# Mutating a minibinder against adenine phosphoribosyltransferase

The target is a bacterial adenine phosphoribosyltransferase.

Target sequence: MDLKDHIRTVPDFPKPGILFYDISTLLAHPAAWRECVNQLKTIIAPMKPDLLIGIESRGFLPAAPLALELGVGFTMVRKKGKLPGECISHEYDLEYGSDIVQIQADAVKPGQKVVILDDLLATGGTLRAAIELSQKVGADVAGAACIIELLGLGGRDGLNAPFHSLISYEI

Starting binder sequence: MDRLMKLMMDVAADPRKEGQTKPAEAVEDLMKEYEEDMESGKMSKEETLKLYKKKFLVLLHQIMGGDLIAKVQ

Predicted complex (target, then binder):
């Protein structure tokens, strides 16, 4: 099964001149979604993570079923203000300002081996920040993975962990 | 490049980003930088175009919020 056959393209969304790669058709297709999780498991199981980390919101989608497949839990990295309780923050720069990601202070035990998941790697800013935040709280970041990678934006460059993707598009 | 620049201006001018002038300023600054480099001759025009297309696409993805957005020519 080619997972790319299950990614719908939507022209002129959200604005004219944009071609949007829509993951909803992959998520809704039972066999394709199962195959997606199986391919992630094949890549990630050898790393023997103790915990997965999903980046909000669509990173939760691969992290949750994969955690069950591996017999581990998962925890969340979210933008500032979304998580309850005590949080640890990491600020990272954009071309025009900055953004903040957070993890709950008790989400990861020091030295715990983690793999970080998102649905998409584009510019890489959020994923890099999540890796650095996880390292800041004492995690052993064994790797990161996304379902979809956009090539040409340099997103995988400068990641402080091994990175894997299932599907790529050149833009 | 002209289509990409038009898109960047449309996105940066979105009125729903009230109180957020940084996207429009970033687009204008990058457009000025591009025009200067195209005139300077420090790189070939082909190299300049390739470099700035990448810079504009990075900025576009940051302005649009990091969702699954791609432009295919």
């Amino acid at each position: 099964m080619d997972l790319k056959d299950h990614i719908r393209t939507v022209p002129d969304f959200p604005k004219p001149g944009i071609l949007f790669y829509d993951i909803s058709t992959l998520l809704a297709h039972p066999a394709a979604w199962r195959e997606c999780v199986n391919q992630l498991k094949t890549i990630i199981a050898p790393m023997k993570p103790d915990l997965l980390i999903g980046i909000e919101s669509r990173g939760f989608l691969p992290a949750a079923p994969l955690a069950l497949e591996l017999g581990v839990g998962f925890t969340m990295v979210r933008k500032k203000g979304k998580l309850p309780g005590e949080c640890i923050s990491h600020e990272y720069d954009l071309e025009y300002g900055s953004d903040i990601v957070q993890i709950q202070a008790d989400a990861v035990k020091p030295g715990q081996k983690v793999v970080i998941l998102d649905d998409l790697l584009a510019t890489g800013g959020t994923l890099r920040a999540a890796i650095e935040l996880s390292q800041k709280v004492g995690a052993d970041v064994a790797g990161a993975a996304c379902i979809i990678e956009l090539l040409g934006l340099g997103g995988r460059d400068g990641l402080n962990a091994p990175f894997h993707s299932l599907i790529s598009y050149e833009i | 490049m002209d289509r990409l620049m038009k898109l960047m201006m449309d996105v940066a001018a979105d009125p729903r980003k009230e109180g957020q002038t940084k996207p429009a300023e970033a687009v204008e600054d990058l457009m000025k930088e591009y025009e200067e480099d195209m005139e300077s001759g420090k790189m070939s025009k082909e190299e300049t175009l390739k470099l700035y297309k990448k810079k504009f696409l990075v900025l576009l993805h940051q302005i649009m919020g990091g969702d699954l957005i791609a432009k295919v020519q």

All structures and binding outcomes described here are computed predictions, not measurements.

## D10->S, P15->A and A70->G

Put simply, D10->S, P15->A and A70->G together are predicted to make this binder stick to the target far more tightly. In the binder's first helix, D10 has no steady target contact, whereas S10 lies against target K15 and hydrogen-bonds to it. Binder R16 also loses its close approach to that lysine, which may relieve charge repulsion. Position 15 makes no lasting contact as either proline or alanine.

In the binder's strand, A70 forms a backbone hydrogen bond with target L19 and rests on target Y21, while G70 only grazes this surface. The changes around target K15 offer a plausible explanation, but this variant cannot separate the mutations. All three are carried forward in the best design so far.

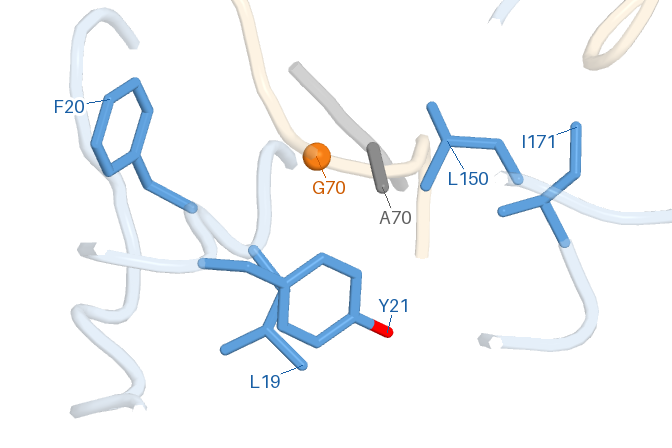
A70->G beside target L19, F20, Y21, L150 and I171, with the old side chain in gray, the new in orange and target residues in blue. Throughout, dashed lines are the polar contacts of just the one model drawn; the description keeps to bonds found in a majority of the models.

## L59->G

For L59->G, the model expects binding to fall sharply. L59, in the binder's third helix, packs against target E95 and Y96, while glycine scarcely reaches Y96. Binder K22 and P23 lose their contact with that tyrosine too, and new contacts elsewhere do not compensate. The leucine probably helps enclose the aromatic ring, and glycine may also destabilize the helix. L59 stays.

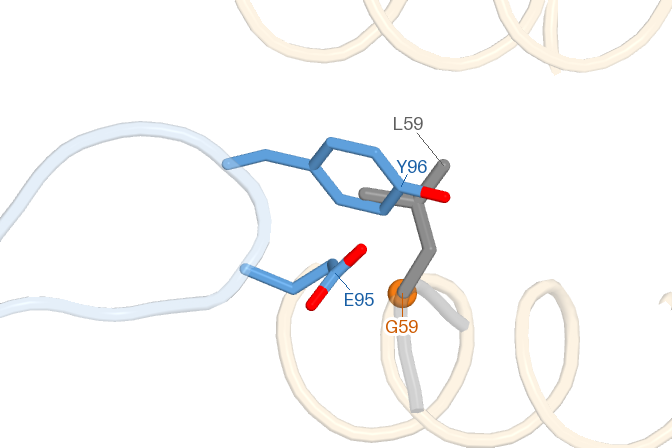
L59->G beside target E95 and Y96.

## E39->A

Predicted affinity with E39->A is essentially unaltered. Position 39 lies in the binder's second helix, where neither glutamate nor alanine makes steady contact with the target, so the charge appears to matter little. The mutation is not kept.

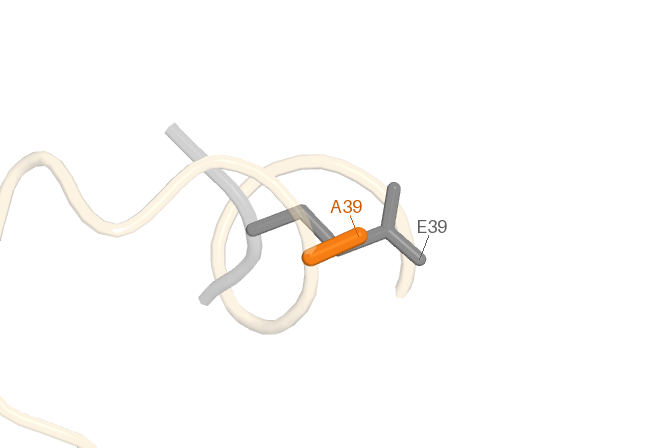
E39->A, with no target residue near enough to draw.

## Q20->R, L68->E and G70->A

The variant with Q20->R, L68->E and G70->A is predicted to bind the target worse. Binder R20, in a loop, brushes target Y96, where Q20 has no steady contact. E68, in the loop before the strand, lies against target F20 as the leucine does, and A70 now meets that ring too. Binder G66 loses its backbone hydrogen bond to target R58.

A carboxylate is a poor partner for a nonpolar ring, which makes L68->E a reasonable suspect, although its effect is not isolated. None of the three is kept.

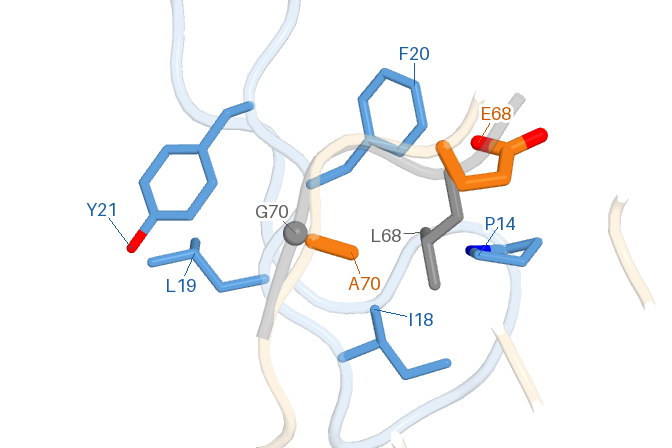
G70->A and L68->E beside target P14, I18, L19, F20 and Y21.

## G70->A

Binding-wise, the G70->A variant is predicted to be about unchanged. Like glycine, alanine only skims the target strand around L19, F20 and Y21. Binder L60 gains contact with target I18, while the hydrogen bond from binder G66 to target R58 is again lost.

Since a methyl group is tolerated here, the first variant's gain probably comes from D10->S, P15->A or both, and the preceding variant's loss from Q20->R, L68->E or both. G70 is retained.

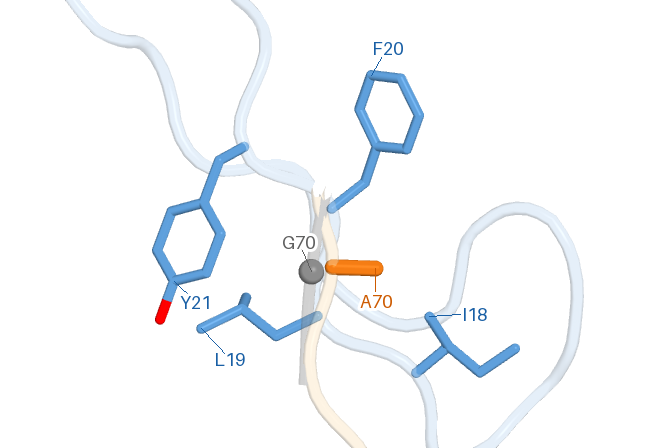
G70->A beside target I18, L19, F20 and Y21.

## Q62->H

Put simply, Q62->H is expected to loosen the binder's hold on the target. Q62, in the third helix, fits against target loop residues L94, E95 and Y96, and its side chain hydrogen-bonds to the backbone of E95. Histidine preserves the packing and a hydrogen bond from its own backbone to Y96, but loses the bond to E95. Binder K22 also leaves target Y96. The rigid ring probably cannot place a donor where the flexible glutamine does. Q62 stays.

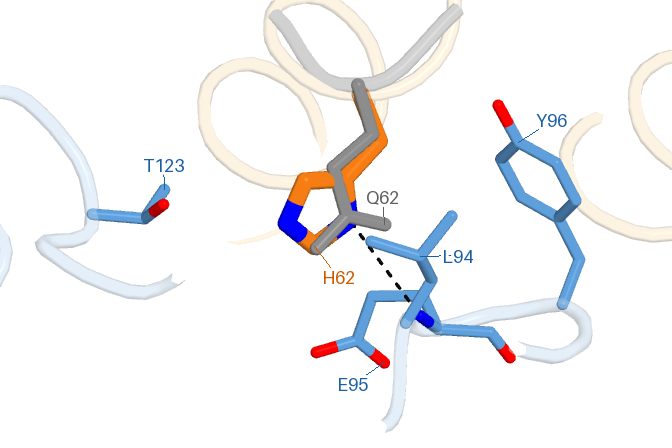
Q62->H beside target L94, E95, Y96 and T123.

## K54->L, Q62->Y and V72->Q

For K54->L, Q62->Y and V72->Q together, the model expects binding to fall steeply. Beforehand, K54 in the third helix and V72 in the strand touch the target only lightly, while Q62 is closely engaged with the target's L94 to Y96 loop. The variant cannot be placed reliably on the target, so there are no new contacts to interpret. Exchanging the glutamine for a bulky ring is a plausible but unproven cause. All three mutations are discarded.

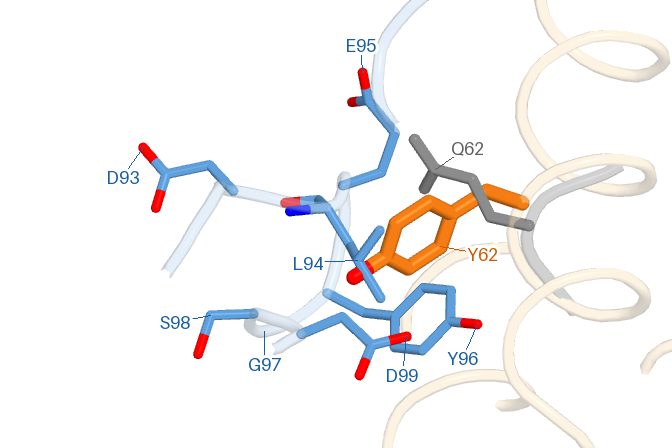
Q62->Y, with the variant laid onto the earlier design's pose, beside target residues D93 through D99.

## L68->K

Predicted affinity with L68->K is compromised. The binder's loop leucine sits against target F20, but lysine makes only glancing contact. Elsewhere, binder L60 gains target I18 and binder K22 loses target Y96. Together with the earlier variant containing L68->E, this suggests that the nonpolar patch around F20 suits neither charge. The mutation is dropped.

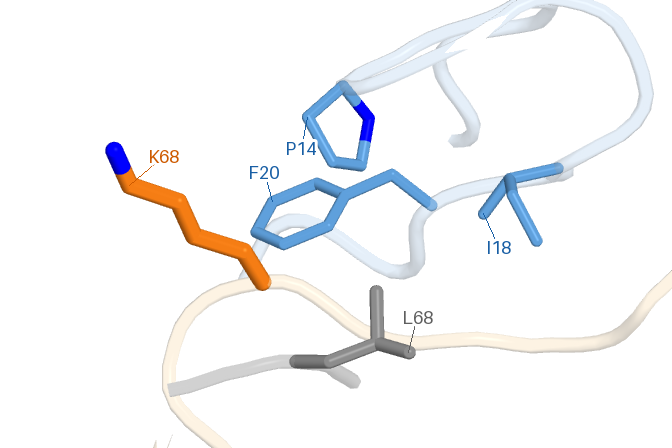
L68->K beside target P14, I18 and F20.

## L68->F

The L68->F variant is predicted to bind the target better. Where leucine reaches only target F20, phenylalanine spreads across target P14, I18 and F20. Binder L60 also meets target I18, although that contact appears in unimproved variants as well. The likely advantage is a broad, uncharged ring that covers more of this hydrophobic patch. L68->F joins the first three mutations in the best design so far.

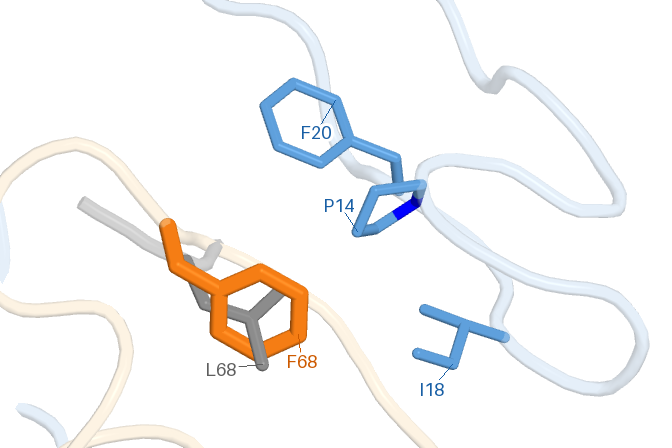
L68->F beside target P14, I18 and F20.

## E39->A with F68 in place

Binding-wise, the E39->A variant is again predicted to be about unchanged. Neither residue at this second-helix position engages the target steadily, so the new phenylalanine seems to give it no new role. E39 remains.

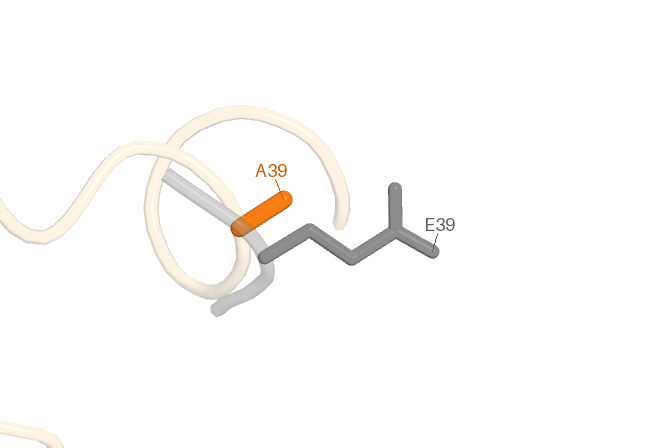
E39->A, with no target residue within drawing distance.

## R3->N, V11->I and I63->M

Put simply, R3->N, V11->I and I63->M are predicted to leave the binder sticking about as tightly as before. In the first helix, N3 gives up only a faint contact with target G17, and I11 rests on target K15 as valine does. In the third helix, M63 keeps isoleucine's packing and backbone hydrogen bond with target Y96. Binder V58 loses contact with target E95.

The exchanges at 11 and 63 preserve nonpolar character, which may explain the tolerance. None of the three is adopted.

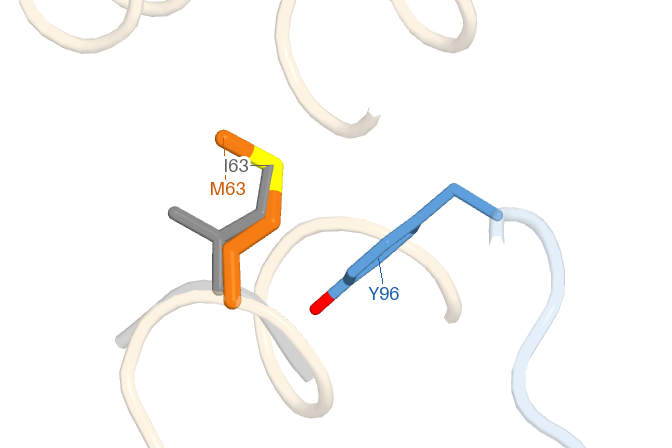
I63->M beside target Y96.

## P23->A

For P23->A, the model expects binding to hold. Proline and alanine both lie against target Y96 from the binder's second helix. A small nonpolar side chain appears sufficient, with no special need for the proline ring. The best design so far keeps P23.

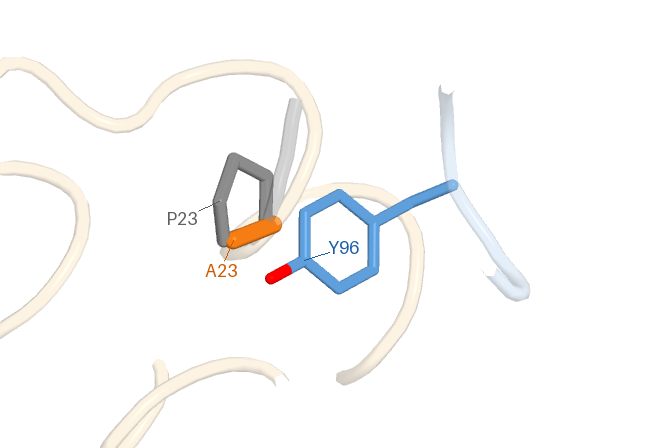
P23->A beside target Y96.

## G70->F

Predicted affinity with G70->F is severely compromised. Glycine in the binder's strand lightly touches target L19, F20, Y21, L150 and I171. Phenylalanine instead settles on target I18, and binder F68 loses its own contact with that residue. A new salt bridge between binder R3 and target D12 does not make up the difference. The added ring probably lacks room at this site and competes with F68 for the same patch. G70 stays.

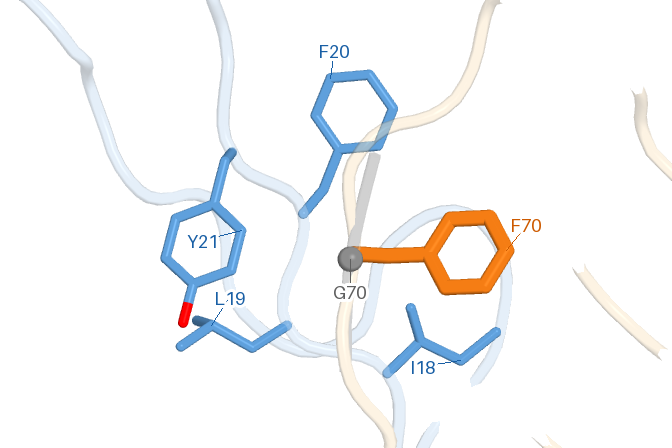
G70->F beside target I18, L19, F20 and Y21.

## V58->Y

The V58->Y variant is predicted to bind the target about as well. From the third helix, valine contacts target E95 and T123, and tyrosine keeps both while reaching target L153. There seems to be room for a larger side chain, but the extra contact brings no clear benefit. V58 is retained.

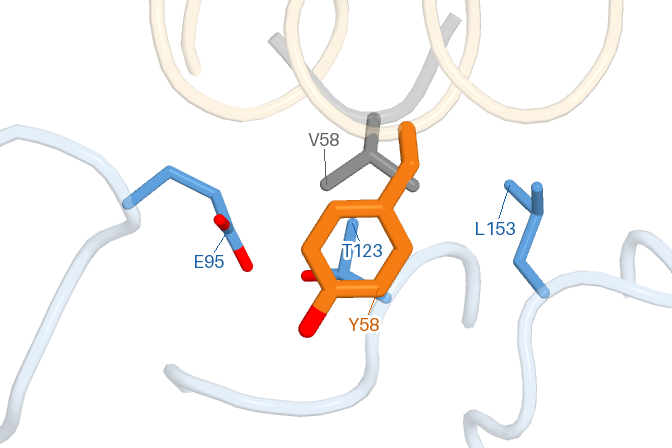
V58->Y beside target E95, T123 and L153.

## G70->D

Binding-wise, the G70->D variant is predicted to be greatly impaired. In place of glycine's light contacts, aspartate forms a backbone hydrogen bond with target L19 and both packs against and hydrogen-bonds to target Y21. Its neighbors lose ground, however: binder F68 leaves target P14 and I18, and binder I69 leaves target I148.

In the best design so far, it is binder K71 that pairs with the backbone of target L19, so the strand may have slipped. Placing a charge in largely nonpolar surroundings may add a further cost. The mutation is rejected.

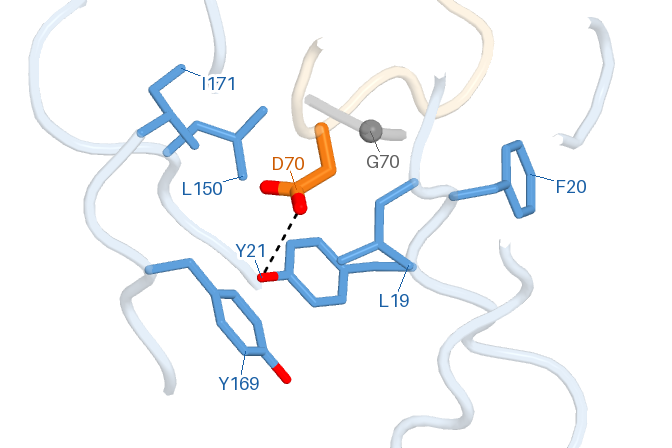
G70->D beside target L19, F20, Y21, L150, Y169 and I171.

## Q62->K, M64->V and Q73->S

Put simply, Q62->K, M64->V and Q73->S are predicted to make the binder stick far less tightly. K62 gains a salt bridge with target E95 but loses glutamine's hydrogen bonds to that loop and its packing against target L94 and Y96. Nearby in the third helix, V64 loses methionine's slight contact with target P14. At the binder's end, S73 keeps the backbone pairing with target G17 and adds a side-chain hydrogen bond to it, but no longer rests on target L19.

Binder V58 and L59 also lose target E95, and binder L60 loses target I18, suggesting a poorly seated third helix. Q62->K is a likely contributor, given the other variants at that position, but it is not tested alone. None is kept.

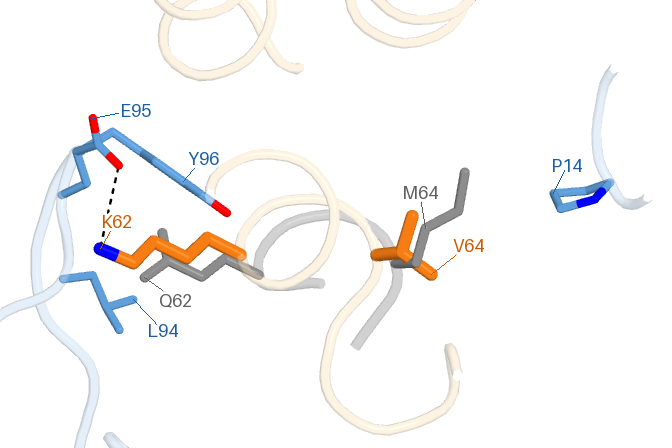
Q62->K and M64->V beside target P14, L94, E95 and Y96.

## The final design

The best design overall carries D10->S, P15->A, L68->F and A70->G. It is predicted to bind far better than the starting design, and its interface is modelled with confidence.

Final binder sequence: MDRLMKLMMSVAADARKEGQTKPAEAVEDLMKEYEEDMESGKMSKEETLKLYKKKFLVLLHQIMGGDFIGKVQ

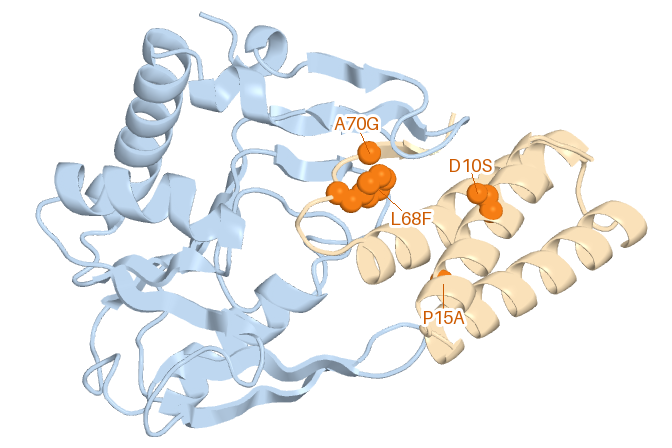
The whole final complex, with the target in pale blue, the binder in pale orange and side chains that differ from the start as orange spheres.

## What this target wants from a binder

At the target's L94 to Y96 loop, the predictions favor glutamine at binder position 62, which hydrogen-bonds to the loop backbone, and leucine at 59, which joins binder K22, P23, A26 and I63 around target Y96. At the hydrophobic patch of target P14, I18 and F20, they favor a large nonpolar side chain at binder position 68, with phenylalanine the best of those tried.

Binder I69, K71 and Q73 pair through their backbones with target Y21, L19 and G17, and the predictions favor glycine or alanine at position 70 within this stretch. Target K15 is met by binder S10 through a hydrogen bond, D14 through a salt bridge, and L7 and V11 through packing, although their separate contributions are untested.

Binder positions 23, 39 and 58 tolerate the mutations tried. The predictions disfavor glycine at 59, replacement of Q62, a charge at 68, and a bulky or acidic side chain at 70, even when the mutation brings a new hydrogen bond or salt bridge.